# Mutating a minibinder against a Pleurocapsales response regulator

The target is a two-component system response regulator from Pleurocapsales, possibly a single domain of it.

Target sequence: MSDKNILVIEDDEGIQAVTKFSLEMEDDWKVTSALCGKEGLIKAKSLHPDVILLDLVMPDINGIDILKELQSNQPTKKIPIILFTAKAVTINIPELQDNNVIGIITKPFDCLTLSAKIVNILKNS

Starting binder: SEERKNVRDPIADLQEDIGEEAGEDEKEQLVKKFKDLAEVILKQAIEQVEEEAEEEGMSEEEEDALIDKEAARNRDSLVKLILKIVRKRRRNQ

Here is the predicted structure of the unmutated complex.
Amino acid sequence: MSDKNILVIEDDEGIQAVTKFSLEMEDDWKVTSALCGKEGLIKAKSLHPDVILLDLVMPDINGIDILKELQSNQPTKKIPIILFTAKAVTINIPELQDNNVIGIITKPFDCLTLSAKIVNILKNS
Amino acid sequence: SEERKNVRDPIADLQEDIGEEAGEDEKEQLVKKFKDLAEVILKQAIEQVEEEAEEEGMSEEEEDALIDKEAARNRDSLVKLILKIVRKRRRNQ
């Protein structure tokens, strides 16, 4: 697991800061932030990240709609997605059962173990 | 010898642990970053516990205890993460 480009789509600047700080513990990881769904879609296409952490609850766009858009575009449809959201996420949503949604990390998360959780999800997918 | 150590100040622990491994300017920057990030973590933990308490019918006492536990655990994790980063930077120099 050498270099990883991780895109975090999350509107809360504080959560972005904690997430980036937690993941930069891995020397070879580069974390890019998107503070809204529209920015996230643009960055997913241009950066070709190795994995996307996606919050389903954002004020500008429904996270399910972002997920649909990522899954319908050829440049982004194969990018692994880890849902990065509060515990109340409903698993019966069809988009959550697509092959490129490879796991769920609930908030609040442990900043010390976040990178290990991502590695484990990637290895088991 | 073991002394009583049930009460901990995570900021004091952080300052002591990084004091000789980092310069004073880096130490102050890391303490400030810890305070900012710890506030975010605490806010998140409270919101999550409050939602669970409503759904499961927790007493106020149970809710407060869970908030305290989650906040303390996350602050300890944040201290450990900072120390790992400082030690890693020293090693790579």

All structures and binding effects described here are computed predictions, not measurements.

## Step 1: S77→R + L81→V

S77→R + L81→V is predicted to weaken binding greatly. In the parent sequence, both sit on binder helix 3: S77 hydrogen-bonds to target D110, and L81 nestles among target F21, S22, M25 and C111. The mutant has no reliable pose. Valine may be too short for that patch, or arginine too bulky beside D110. Both are dropped.

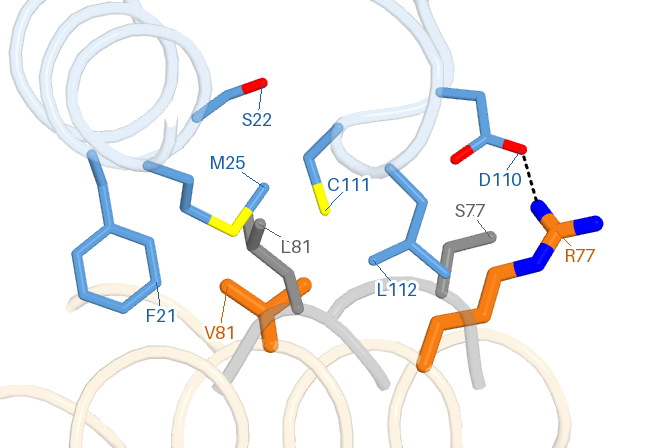
L81→V and S77→R near target F21, M25, D110 and C111, with old side chains gray, new ones orange and target residues blue. Dashes in these pictures mark polar contacts in a single prediction; the description keeps to bonds found in a majority of the models.

## Step 2: I85→V

With I85→V, the modelled interaction is essentially unchanged. I85, on helix 3, rests against target F21, while valine touches both F21 and M25. A smaller branched hydrophobic residue seems to serve equally well, and the parent sequence stays.

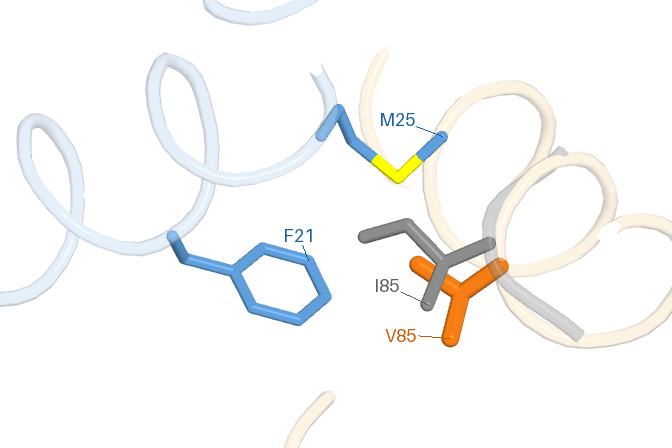
I85→V beside target F21 and M25.

## Step 3: V40→L + L81→K

The V40→L + L81→K mutant is expected to be a much weaker binder. V40, on helix 2, normally lies against target G14, I15 and V18. Leucine adds bulk there, while lysine brings a charge into the largely nonpolar surroundings of L81. Either could explain why the complex is no longer modelled with confidence. Neither is kept.

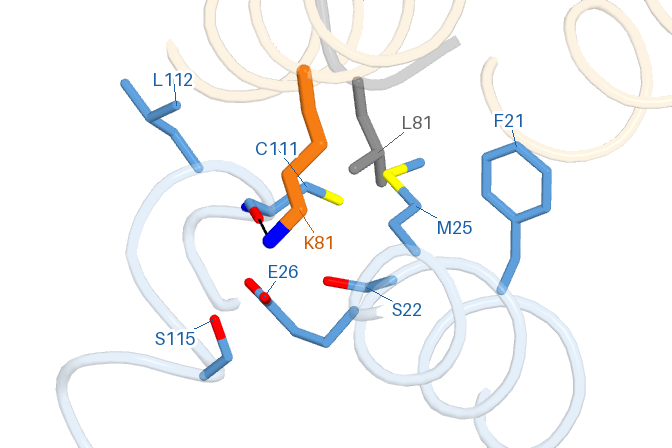
L81→K near target F21, S22, M25, C111 and L112.

## Step 4: R73→Y + L78→Y

R73→Y + L78→Y is far inferior by the score and is discarded. On helix 3, R73 forms a salt bridge with target D110, and L78 touches target F21 and C111. Tyrosine cannot supply the first residue's charge and may crowd the second site. With no dependable pose, the two effects cannot be separated.

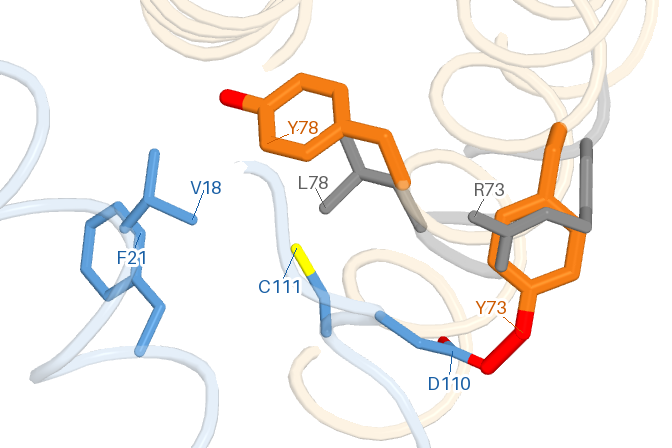
L78→Y and R73→Y with target V18, F21, D110 and C111.

## Step 5: L37→F

L37→F is predicted to strengthen binding. This helix 2 position contacts target A17, V18 and F21 before and after the mutation, so the broader aromatic ring probably covers the same hydrophobic surface more fully. Helix 3 changes its contacts too. Target E24 gains packing from I85, a hydrogen bond from K88 to its backbone, and a salt bridge from R89, while L78 loses touch with target F21. The mutant becomes the parent sequence.

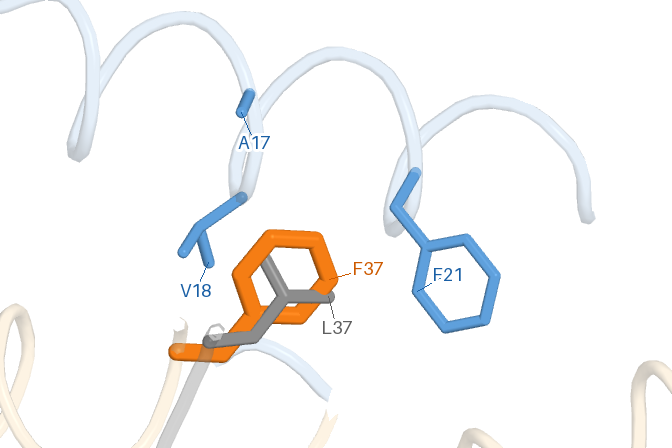
L37→F against target A17, V18 and F21.

## Step 6: K33→E + K88→R

The modelled interaction gets much weaker with K33→E + K88→R. K33, on helix 2, leans on target F21. K88, on helix 3, bonds to the backbone of target E24 and pairs with target D27. Arginine keeps the charge but changes the geometry, and glutamate is shorter than lysine and oppositely charged. The placement becomes uncertain, the responsible mutation is unclear, and both are dropped.

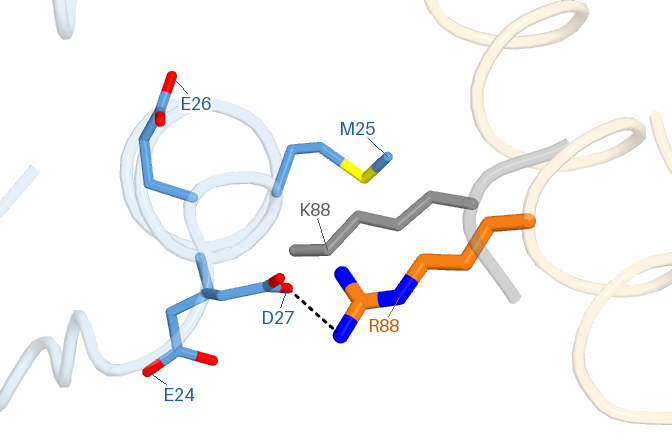
K88→R near target E24, M25, E26 and D27.

## Step 7: R89→W

R89→W is expected to reduce affinity sharply. It replaces the helix 3 arginine that pairs with target E24 by a large neutral ring, and no convincing pose remains. This acidic spot appears to suit a flexible positive side chain, although tryptophan's bulk may also matter. R89 stays.

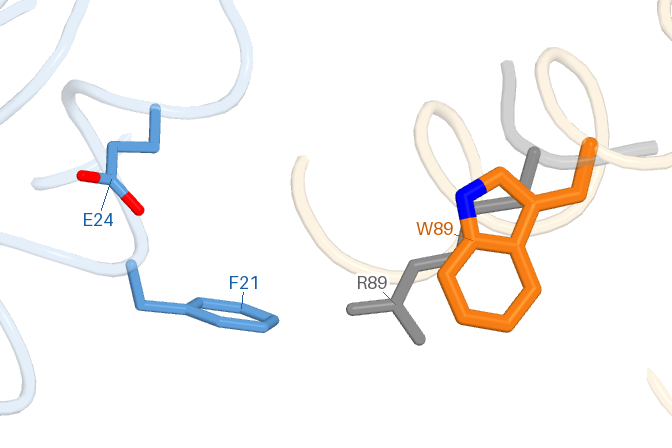
R89→W beside target F21 and E24.

## Step 8: K88→N

K88→N is predicted to weaken binding and is set aside. Lysine reaches target D27 and the E24 backbone, whereas the short, neutral asparagine makes no lasting contact. Its neighbors loosen as well: K84 leaves target L112, and I85 and R89 leave target E24. The lysine likely helps hold this end of helix 3 in place.

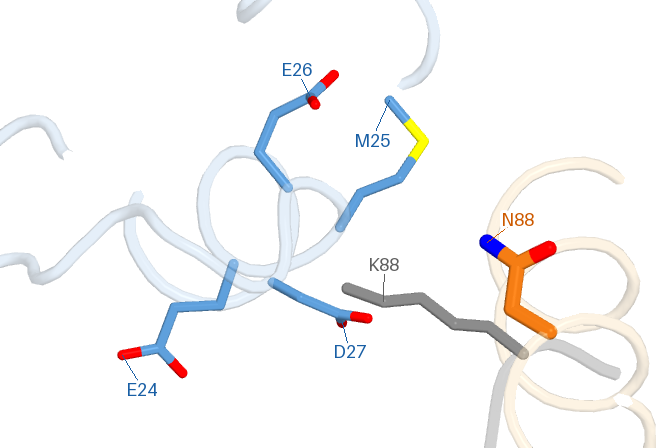
K88→N near target E24, M25, E26 and D27.

## Step 9: Q48→V

Q48→V leaves predicted affinity about where it was. Both side chains meet target P108 from helix 2, suggesting that glutamine's amide is dispensable for this contact. I85 and K88 lose their contacts with target E24, with no clear net cost. The parent sequence keeps Q48.

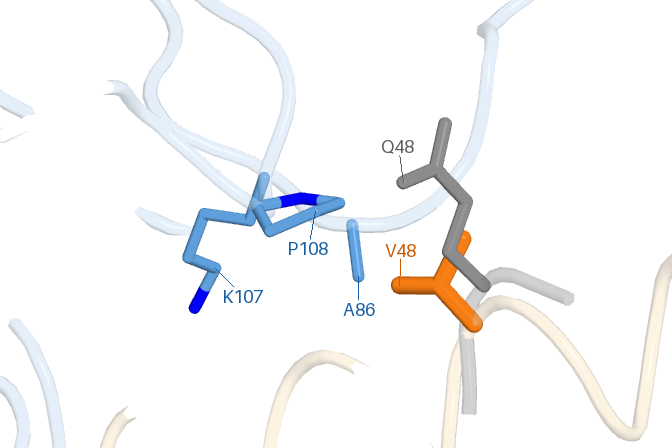
Q48→V with target A86, K107 and P108.

## Step 10: V40→L

V40→L alone is expected to give a far weaker binder. Valine fits against target G14, I15 and V18, but with leucine the binder cannot be placed reliably. Glycine lets a neighboring helix approach closely, probably leaving little room for a longer side chain. This mutation could also have been enough to spoil step 3. V40 stays.

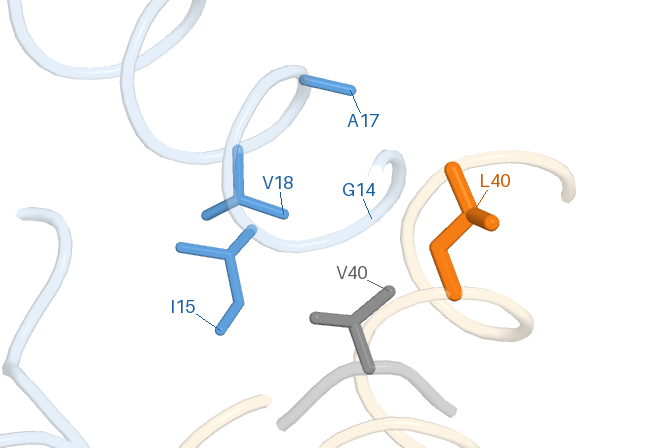
V40→L against target G14, I15, A17 and V18.

## Step 11: L78→H

With L78→H, the modelled interaction gets far weaker. Leucine touches target C111 in the parent sequence, and the histidine mutant lacks a trustworthy pose. A rigid, polar ring may fit poorly in this nonpolar spot, which is consistent with the tyrosine tried in step 4. L78 is retained.

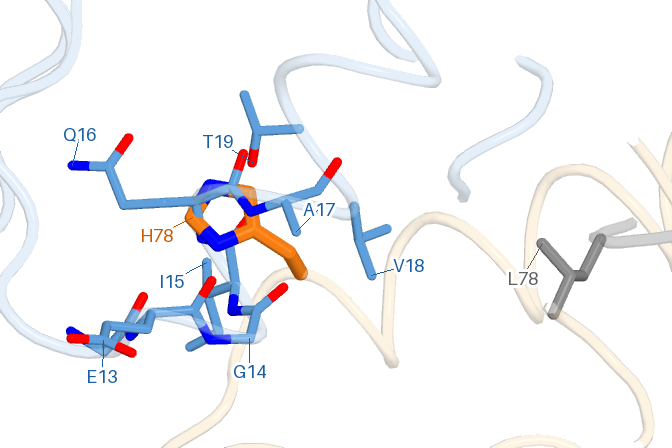
L78→H, with the mutant laid onto the earlier design's pose, and target residues D12 through T19.

## Step 12: Q48→M + L78→I

Q48→M + L78→I is predicted to weaken binding severely. The parent's Q48 meets target P108 and its L78 meets target C111, but the mutant's position is unresolved. Since position 48 tolerated valine, suspicion falls on isoleucine, which branches closer to the backbone than leucine does. The pair cannot establish that, and neither mutation is kept.

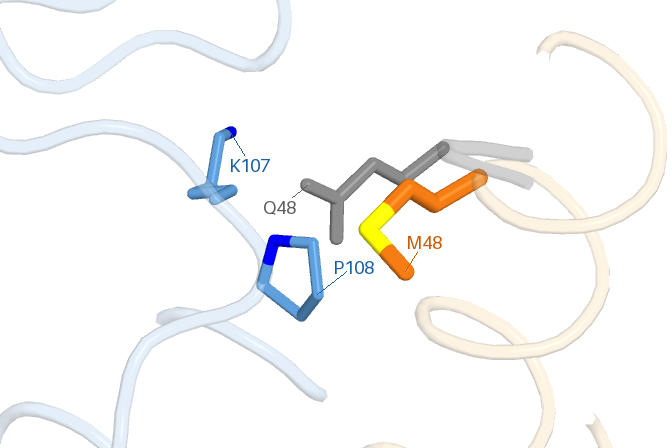
Q48→M beside target K107 and P108.

## Step 13: A45→Q

A45→Q is expected to enhance affinity and joins the parent sequence. Alanine and glutamine both only graze target P108 from helix 2, so the contacts do not explain the gain.

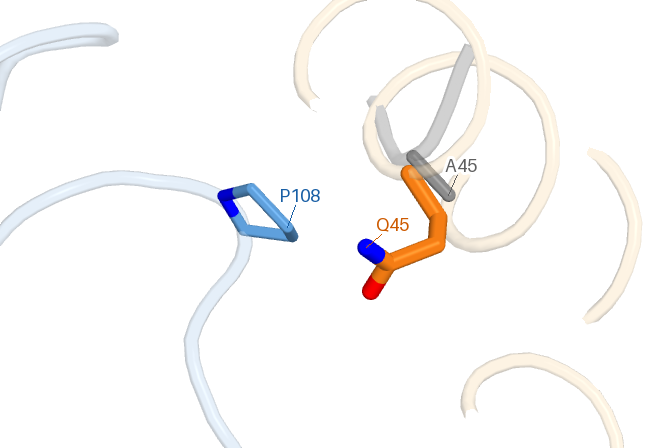
A45→Q near target P108.

## Step 14: E39→Y

By the score, E39→Y is far inferior. E39, on helix 2, has no persistent contact with the target, yet the tyrosine mutant cannot be modelled in a dependable pose. No lost contact accounts for this, though an effect on the binder's own fold or surface charge is possible. E39 stays.

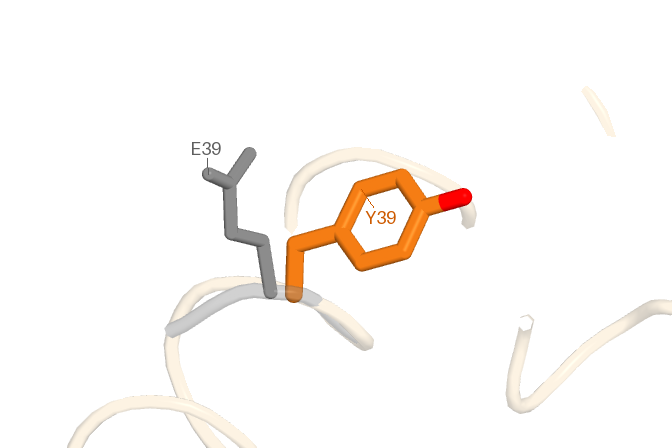
E39→Y, with no target residue close enough to be drawn.

## Step 15: S77→I

S77→I is expected to reduce affinity greatly and is discarded. Serine's hydroxyl bonds to target D110. Isoleucine cannot make that bond and puts nonpolar bulk beside a carboxylate, and the pose becomes doubtful. Together with the arginine pairing in step 1, this suggests that the site suits a small polar residue.

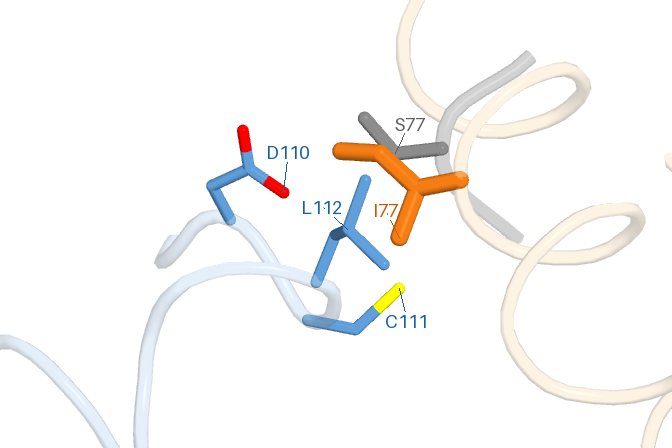
S77→I, with the mutant laid onto the earlier design's pose, near target D110, C111 and L112.

## Step 16: F37→M + Q44→Y

The F37→M + Q44→Y mutant is expected to be a much weaker binder. F37 covers target A17, V18 and F21, and Q44, further along helix 2, touches target I15. Methionine gives up the ring at one site while tyrosine may overfill the other. No credible pose emerges to distinguish these explanations, and both mutations are dropped.

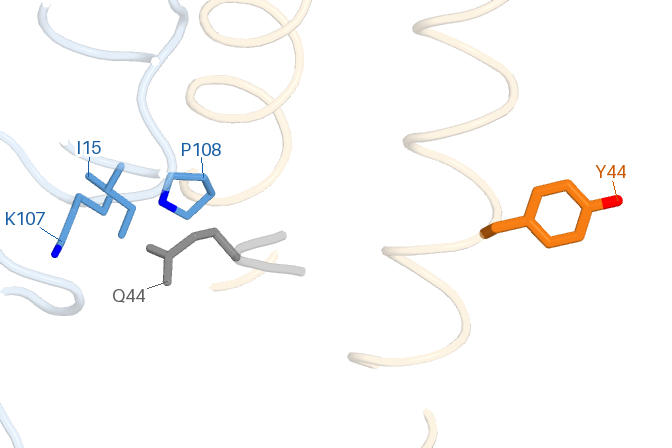
Q44→Y, with the mutant laid onto the earlier design's pose, near target I15, K107 and P108.

## Step 17: F37→Y + E70→R

F37→Y + E70→R is predicted to strengthen binding. Tyrosine keeps the ring against target A17, V18 and F21. Position 70, on helix 3, stays out of steady contact with either side chain, although reversing its charge could suit the target's acidic residues from a distance. Binder N92 also gains a hydrogen bond to target D27. Neither mutation can be credited alone, and both are carried forward.

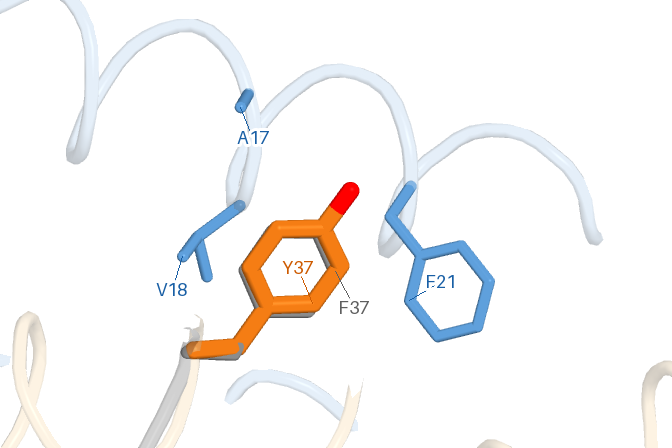
F37→Y against target A17, V18 and F21.

## The final design: L37→Y + A45→Q + E70→R

The step 17 mutant is the best overall. It has a confidently modelled interface and is expected to be a much stronger binder than the starting design.

Final binder: SEERKNVRDPIADLQEDIGEEAGEDEKEQLVKKFKDYAEVILKQQIEQVEEEAEEEGMSEEEEDALIDKRAARNRDSLVKLILKIVRKRRRNQ

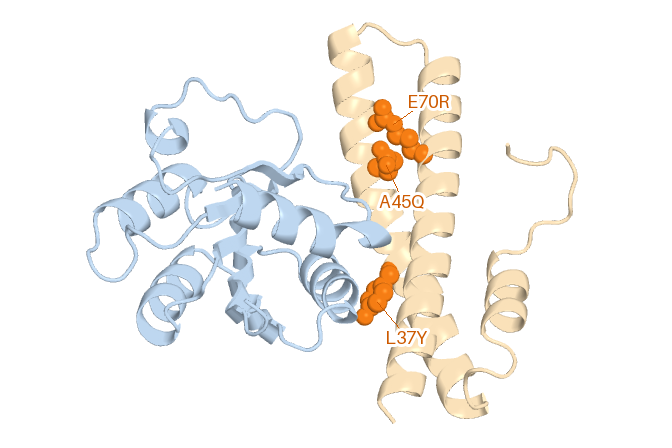
The whole final complex, with the target pale blue, the binder pale orange and side chains that differ from the start as orange spheres.

## What this target wants from a binder

The predictions favor two helices covering the target's largely hydrophobic surface around I15, V18, F21, M25, C111 and L112. On binder helix 2, they favor an aromatic ring at 37 and a compact valine at 40, with I41 beside them. On helix 3, leucines at 78 and 81 and I82 continue the nonpolar face, and position 85 accepts isoleucine or valine. Binder Q44, Q45 and Q48 meet target P108, with valine tolerated at 48.

Around that core, the models favor polar partners for the target's acidic residues: a small hydrogen-bonding S77 for D110, a long positive K88 for D27, and R89 for E24. In the final model, binder N92 also bonds to target D27, and binder E52 pairs with target K87.

The predictions argue against extra length at 40, a polar ring at 78, nonpolar bulk at 77, and uncharged replacements at 88 or 89. Replacing L81 also looks risky, though it was only tried alongside other mutations. Even positions away from the target deserve care, as E39→Y shows.